# Reviewing a nanobody against beta-hydroxyacyl-ACP dehydratase

The target is beta-hydroxyacyl-ACP dehydratase from Desulfosarcina; the sequence used may be one domain of it. The binder is a nanobody, and both chains are numbered sequentially as shown.

Target: MTPAGPDFANLTIETLLPHRGRMLLVDEILEVDDRQATALSVVREDWPLFKDGFCNPLILIELVAQTSGIHNGLTRLKERGAGEDNGGWLVGVKQAVFHTAAIALGKRITTTAKNAFVFDDLREIAGSATIDGAIAAEVTLQVMEAK

Starting binder: QVQLQESGGGLVQAGGSLRLSCAASGSTFSFGNMGWYRQAPGKEREFVAGIFRGGSAFYADSVKGRFTISRDNAKNTVYLQMNSLKPEDTAVYYCAVRLRSPGYVPLFSPSNMDYWGQGTQVTVSS

The predicted pose of the binder on its target:
């Protein structure tokens, strides 16, 4: 008997990410496959690093990290099935380049994360964030998948 | 207001192929996720295949490897290439579109699609 595959029609962000409540920054999945994801997020007053109408661009690192969790979460779901909630964790930020100094309340941020390198449990993530059609950040992260 | 028009259904022998098309039209909005669904006699409408705006595709287990979904965003059209057809694939096939994909809502669940086409019959004879 071959195990049934995941029910892809019924996936949500909470199926793929462990973050909940205010710590879940990603609002919509725009694209996802085994190697990459694209997400949409809207700046809220309850975000970390938010003060006086603006969020610090360092939040874009966390957004790229959560975005990478979407496609890596999909891969875990396919390999291990439902019910196993193993995440990953950020091991390092290899590079981060920011093109904005502050992000206003209500701005729509599009983040893309792609596996640039995979070796065992190590993932190198090439990511970017776009605001108003312009690149706001380019980020390279190193993530270790939990076992 | 979005209108969806399926085409390409018909009668085919087992092992054969069909290609379905679904043209989407509406006034001034971009189309989001699109999908194909089917309903066999006496059964509930079920997910067959879904595709994001950017082209990432997902399939029900029963059709994986045999069916391919694709889209042409310039024409607002989604396609379903159905190969190696089986009598069990006999159904009315519907396309549907979802305009927004809030993260708490299932991506391609039939109950959460915003607009539906009228359907096209696919009959696979043994």
């Amino acid at each position: 008997m071959t195990p049934a595959g995941p029910d892809f029609a019924n996936l949500t962000i909470e199926t793929l990410l462990p973050h909940r409540g205010r710590m879940l920054l990603v609002d919509e999945i725009l694209e996802v496959d085994d190697r990459q994801a694209t997400a949409l997020s809207v700046v809220r007053e309850d975000w970390p690093l938010f003060k006086d109408g603006f969020c610090n661009p360092l939040i874009l690192i966390e957004l790229v990290a959560q975005t990478s969790g979407i496609h890596n979460g999909l891969t875990r779901l396919k390999e291990r099935g439902a019910g196993e909630d193993n995440g990953g964790w950020l091991v390092g930020v290899k590079q981060a380049v920011f093109h904005t100094a502050a992000i206003a309340l209500g701005k729509r941020i599009t983040t893309t994360a792609k596996n640039a390198f995979v070796f065992d449990d190590l993932r190198e993530i090439a990511g970017s964030a776009t605001i108003d059609g312009a690149i706001a950040a380019e980020v390279t992260l190193q993530v270790m998948e939990a076992k | 207001q979005v209108q969806l028009q399926e085409s390409g259904g018909g009668l085919v022998q087992a092992g054969g192929s069909l290609r379905l098309s679904c043209a989407a039209s509406g006034s001034t909005f971009s189309f989001g996720n699109m999908g194909w669904y089917r309903q066999a006699p006496g059964k509930e409408r079920e997910f067959v295949a879904g595709i994001f705006r950017g082209g990432s595709a997902f399939y029900a287990d029963s059709v994986k490897g045999r069916f391919t979904i694709s889209r042409d965003n310039a024409k607002n059209t989604v396609y379903l290439q159905m190969n190696s057809l089986k009598p069990e694939d006999t159904a009315v096939y519907y396309c549907a579109v979802r305009l927004r994909s809030p993260g708490y809502v299932p991506l391609f669940s039939p109950s959460n699609m915003d607009y539906w086409g009228q359907g096209t019959q696919v009959t696979v004879s043994s």

Every structure and every binding outcome described here was computed, and none has been checked at the bench.

## Trial 1: L107F

The first swap was L107F, in CDR3, and predicted affinity increased. In the starting design, the binder's Leu107 made backbone-to-backbone hydrogen bonds with the target's Ala9 and Leu11, and its side chain rested against Leu11. Phe107 kept only the Leu11 backbone bond, but its side chain reached Leu11, Thr12, Ile13, Leu16 and Ile29. The likely reason is size: the larger aromatic ring covered more of a mostly apolar patch. L107F was carried into the working design.

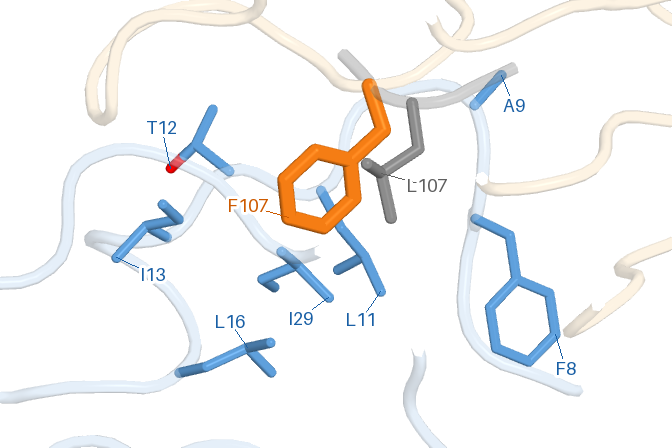
Close-up of L107F, with the old side chain in gray, the new one in orange and target residues Phe8, Ala9, Leu11, Thr12, Ile13, Leu16 and Ile29 in blue. Throughout, dashed lines are the polar contacts of just the one model drawn; a bond that most other predictions lack is treated as absent in the text.

## Trial 2: F58H with V105K

This trial paired F58H in CDR2 with V105K in CDR3. Predicted affinity was essentially unchanged, and the working design stayed as it was. Phe58 had lain against the target's Phe8, Val32 and Leu74. His58 kept the contact with Phe8 and used its side chain to hydrogen-bond the backbone of Val32. Residue 105 had only marginal contact with Leu11 and Thr12, as valine or as lysine. Perhaps the new polar contact at position 58 made up for the lost apolar ones, though the two swaps were never separated.

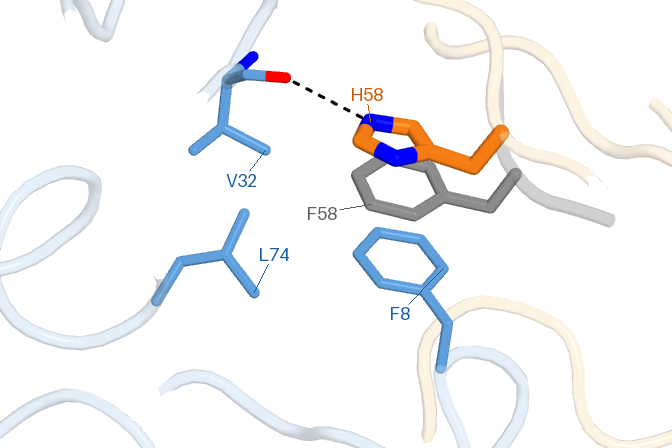
Close-up of F58H, showing the target's Phe8, Val32 and Leu74.

## Trial 3: S56L

S56L, in CDR2, raised predicted affinity by a large margin and joined the working design. Before the swap, the side chain of Ser56 hydrogen-bonded the backbone of the target's Val32. Leu56 formed a backbone-to-backbone hydrogen bond with Val32 instead, while its side chain contacted Val32, Asp33, Asp34, Leu74 and Lys78. Nearby, the binder's Arg53 gained a salt bridge with Glu31. The gain probably owed something to leucine's greater bulk, which touched far more of the target than serine had.

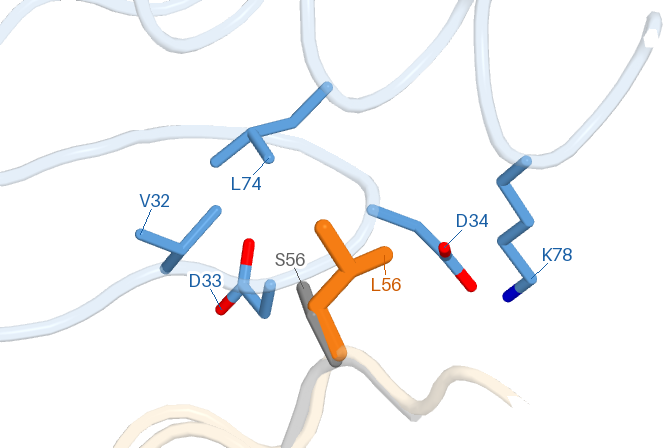
Close-up of S56L, with the old binder laid onto the new pose and the target's Val32, Asp33, Asp34, Leu74 and Lys78 drawn.

## Trial 4: G32I

G32I, in CDR1, left predicted affinity about where it was, so the working design did not change. Gly32 had no steady contact with the target, whereas Ile32 settled against Leu30. Elsewhere, Arg53 lost its salt bridge with Glu31, and the binder's Arg100 no longer lay against Glu28. One reading is that the added apolar contact was offset by the weakened charged ones.

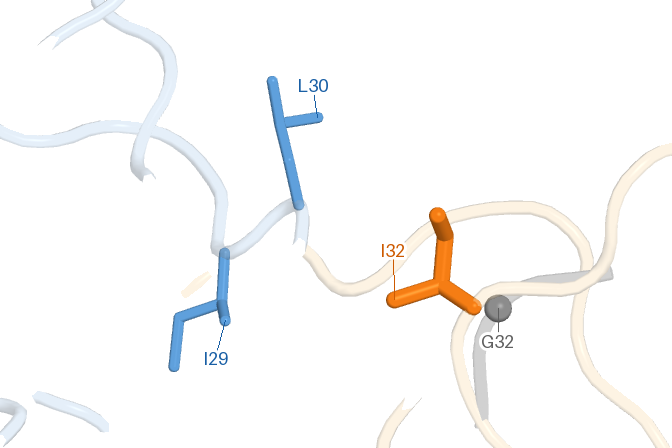
Close-up of G32I, showing the target's Ile29 and Leu30.

## Trial 5: F58L with Y104F

Here F58L in CDR2 was combined with Y104F in CDR3, and the pair was predicted to impair binding severely. Neither swap was kept. In the working design, Phe58 spanned the target's Phe8, Leu74, Leu77 and Lys78; Leu58 held on to only Phe8 and Lys78. Residue 104 was peripheral in both versions, and as phenylalanine it lost its slight contact with Asp27. The smaller, non-aromatic leucine offers a plausible reason for the drop, but the trial cannot divide the blame between the two swaps.

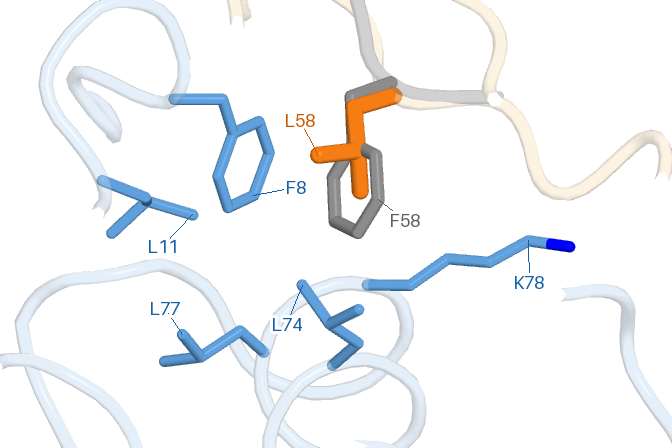
Close-up of F58L, showing the target's Phe8, Leu11, Leu74, Leu77 and Lys78.

## Trial 6: P106T

P106T, in CDR3, lowered predicted affinity and was set aside. Pro106 sat against the target's Asn10 and Thr12, and Thr106 touched the same two residues. The contacts therefore do not explain the loss.

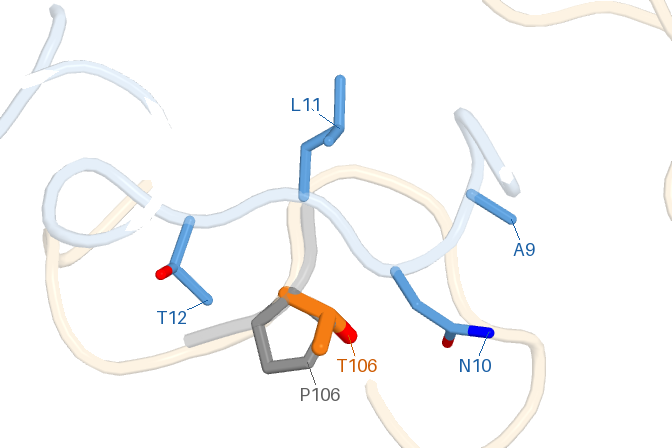
Close-up of P106T, showing the target's Ala9, Asn10, Leu11 and Thr12.

## Trial 7: L56S with F108Y

This trial joined L56S in CDR2, which restored the starting residue, to F108Y in CDR3. Predicted affinity fell sharply, and the working design was retained. Leu56 had been contacting the target's Val32, Asp33, Asp34, Leu74 and Lys78, while Phe108 lay against Ala9 and shared a backbone-to-backbone hydrogen bond with it. The variant gave no reliable pose, so its contacts cannot be compared. Losing leucine's bulk at position 56 fits the earlier gain from S56L, but the share due to F108Y is unknown.

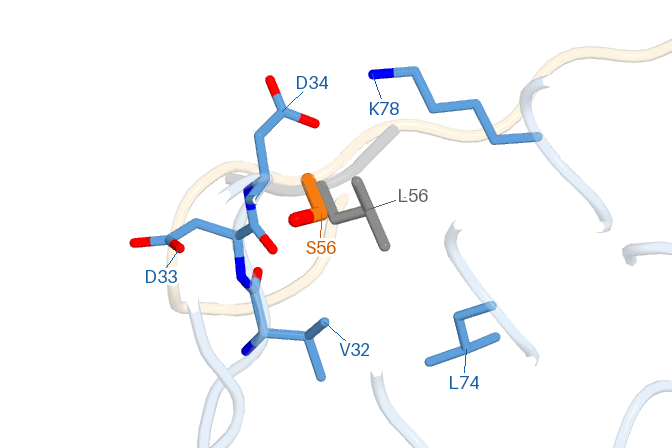
Close-up of L56S, with the variant laid onto the earlier design's pose and the target's Val32, Asp33, Asp34, Leu74 and Lys78 drawn.

## Trial 8: R100Y

R100Y, in CDR3, was predicted to impair binding, and Arg100 stayed. That arginine lay against the target's Glu28 and formed a salt bridge with it, despite having the target's like-charged Arg108 close by. Tyr100 made only fleeting contact with Glu28. The simplest inference is that an uncharged tyrosine could not replace the attraction between arginine and glutamate.

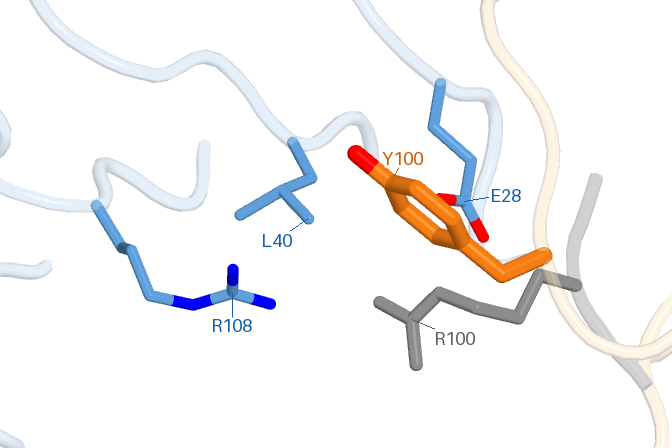
Close-up of R100Y, showing the target's Glu28, Leu40 and Arg108.

## Trial 9: F52L

With F52L, in CDR2, predicted affinity dropped steeply, and the swap was not adopted. Phe52 had been in contact with the target's Ile29, Val32 and Leu74, an entirely apolar set. The leucine variant could not be placed with confidence, so there are no new contacts to weigh. Leucine's smaller, non-aromatic side chain may simply have covered too little of that surface.

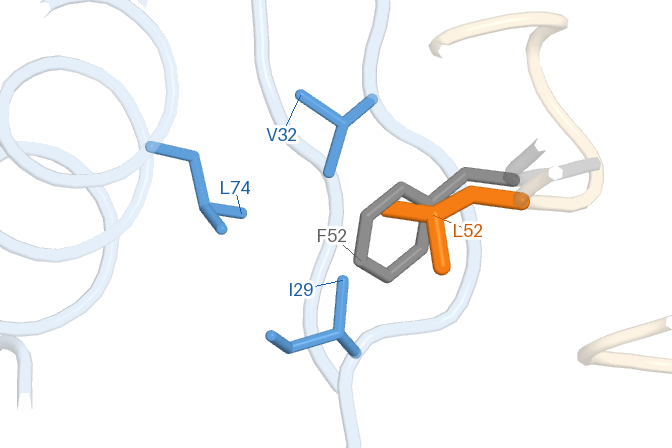
Close-up of F52L, showing the target's Ile29, Val32 and Leu74.

## Trial 10: G32I with G103R

G32I in CDR1 returned, this time alongside G103R in CDR3. Predicted affinity increased, and both swaps entered the working design. Ile32 again rested against the target's Leu30. Gly103 had made backbone-to-backbone hydrogen bonds with Ile13 and Asp27; Arg103 kept these and added one with Glu14. Its side chain contacted Ile13, Leu24 and Asp27, hydrogen-bonded the backbone of Leu24 and formed a salt bridge with Asp27, although the target's Arg44 placed a like charge nearby. Because G32I alone had changed nothing on this same background, the gain points to G103R, or to the two together, with the new charge pairing a likely contributor.

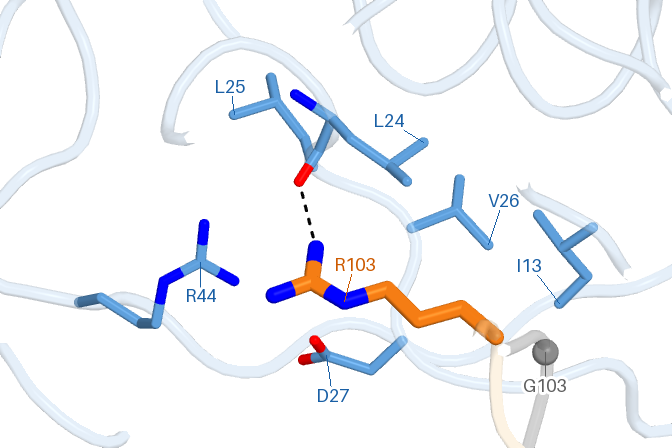
Close-up of G103R, showing the target's Ile13, Leu24, Leu25, Val26, Asp27 and Arg44.

## Trial 11: R103F

R103F replaced the newly added arginine in CDR3, and predicted affinity fell by a large margin. The working design kept Arg103. Phe103 preserved the backbone hydrogen bonds with the target's Ile13, Glu14 and Asp27, and its ring touched those residues and Leu24. Gone were the salt bridge with Asp27 and the side-chain hydrogen bond to the backbone of Leu24. Since contact remained broad, the loss of positive charge is the likelier reason.

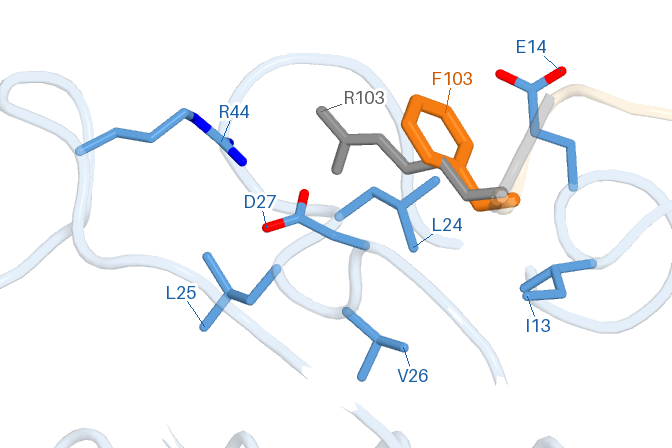
Close-up of R103F, showing the target's Ile13, Glu14, Leu24, Leu25, Val26, Asp27 and Arg44.

## Trial 12: S30T with L56D

S30T in CDR1 was tried with L56D in CDR2. The pair was predicted to improve binding, and both swaps were carried forward. Residue 30 had no steady contact with the target before or after. Leu56 had touched Val32, Asp33, Asp34, Leu74, Thr75 and Lys78. Asp56 kept the backbone-to-backbone hydrogen bond with Val32 and touched only Val32 and Asp33, but it formed a salt bridge with Lys78. Arg103's side chain also gained hydrogen bonds to the backbones of Leu25 and Val26. The opposite charges of Asp56 and Lys78 may account for the gain, although S30T was not tested alone.

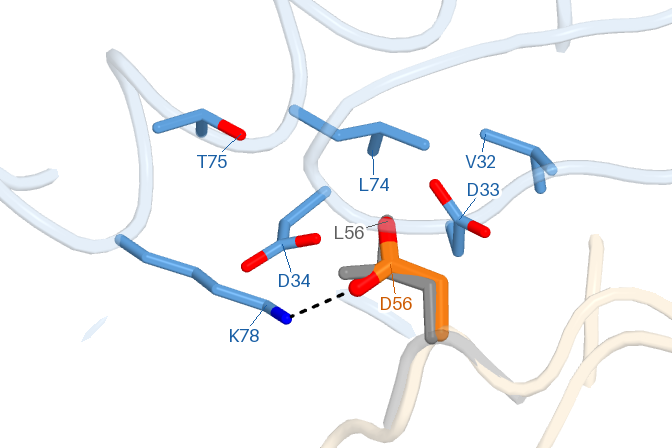
Close-up of L56D, showing the target's Val32, Asp33, Asp34, Leu74, Thr75 and Lys78.

## Trial 13: R103F

R103F was tried again, now on the updated working design. It once more cut predicted affinity heavily, and Arg103 remained. Phe103 lay against the target's Ile13, Val26, Asp27, Glu28, Ile29 and Ile70, a wider and more apolar set than before. It lost the salt bridge with Asp27, the side-chain hydrogen bonds to the backbones of Leu24, Leu25 and Val26, and the backbone bond with Glu14. As in trial 11, added ring contact apparently did not make up for the missing charge.

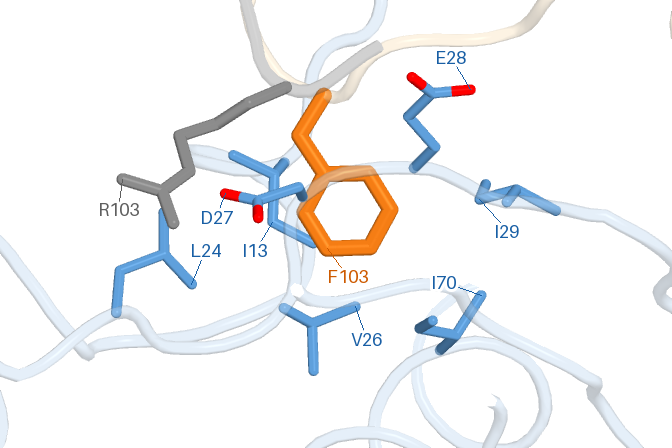
Close-up of R103F on the updated design, showing the target's Ile13, Leu24, Val26, Asp27, Glu28, Ile29 and Ile70.

## Trial 14: P106I

P106I, in CDR3, was predicted to weaken binding greatly, so Pro106 was kept. The proline had rested against the target's Asn10 and Thr12; Ile106 only skimmed Leu11 and Thr12. Arg103 also lost several contacts, including its backbone hydrogen bond with Glu14. These losses fit the outcome, but P106T had fallen short with its contacts intact, so they may not be the whole story.

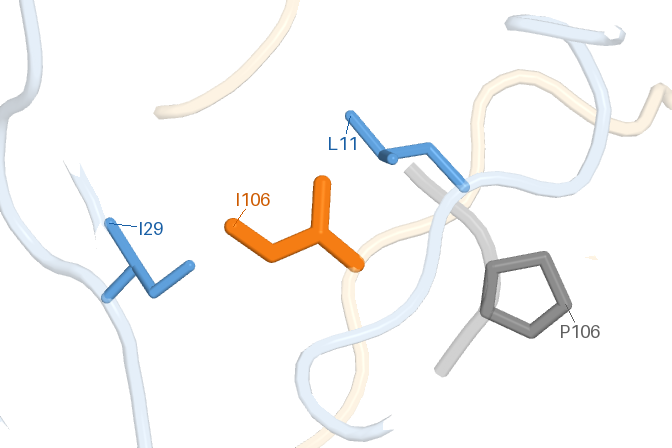
Close-up of P106I, with the old binder laid onto the new pose and the target's Leu11 and Ile29 drawn.

## Trial 15: P102V

P102V, in CDR3, made no real difference to predicted affinity, and the working design was left alone. Pro102 had grazed the target's Ile13, Asp27 and Glu28, while Val102 made firmer contact with Glu28. At the same time, Arg103 lost its side-chain hydrogen bond to the backbone of Leu25. A small gain and a small loss may have cancelled out.

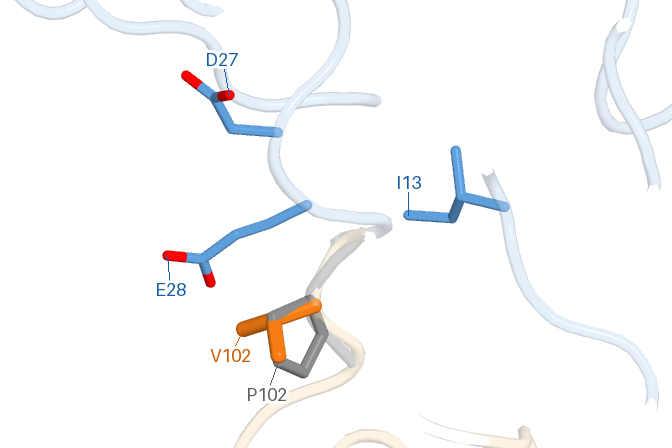
Close-up of P102V, showing the target's Ile13, Asp27 and Glu28.

## The final design

The best design overall was the one reached in trial 12. It differs from the start by S30T, G32I, S56D, G103R and L107F, and its predicted affinity is far higher.

Final binder: QVQLQESGGGLVQAGGSLRLSCAASGSTFTFINMGWYRQAPGKEREFVAGIFRGGDAFYADSVKGRFTISRDNAKNTVYLQMNSLKPEDTAVYYCAVRLRSPRYVPFFSPSNMDYWGQGTQVTVSS

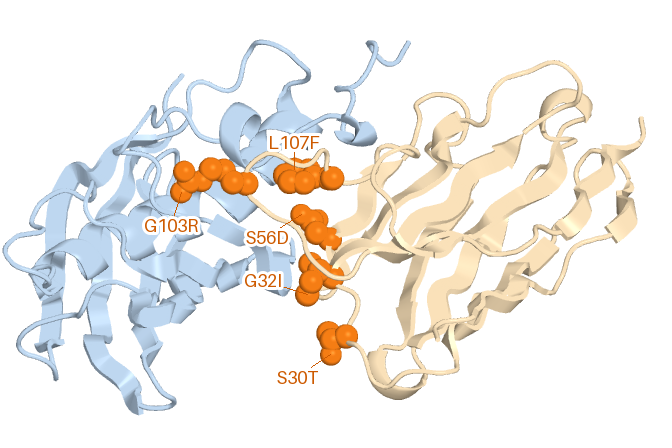
The whole final complex, with the target in pale blue, the binder in pale orange and the side chains that differ from the start as orange spheres.

## What this target wants from a binder

The predictions favor large aromatic side chains over the target's apolar surface. Phe107 outperformed leucine beside Leu11, Ile13 and Ile29, and Phe52 was much better than leucine near Ile29 and Val32. At position 58, beside Phe8 and Leu74, phenylalanine looks safer than leucine and histidine appeared tolerable, but both alternatives were tested only in pairs.

They also favor charges that answer the target's own. Arg103 facing Asp27 clearly beat phenylalanine on two backgrounds, and Arg100 facing Glu28 beat tyrosine. At position 56, leucine was far better than serine, and aspartate, which pairs with Lys78, looked better still, with the caveat that it arrived with S30T.

Position 106 is best left as proline, since both threonine and isoleucine were predicted to be worse. Positions 32 and 102 tolerated the single swaps tried there. The main things to avoid are trimming the aromatic residues in CDR2 and giving up the arginines in CDR3, even for a side chain that makes plenty of contact.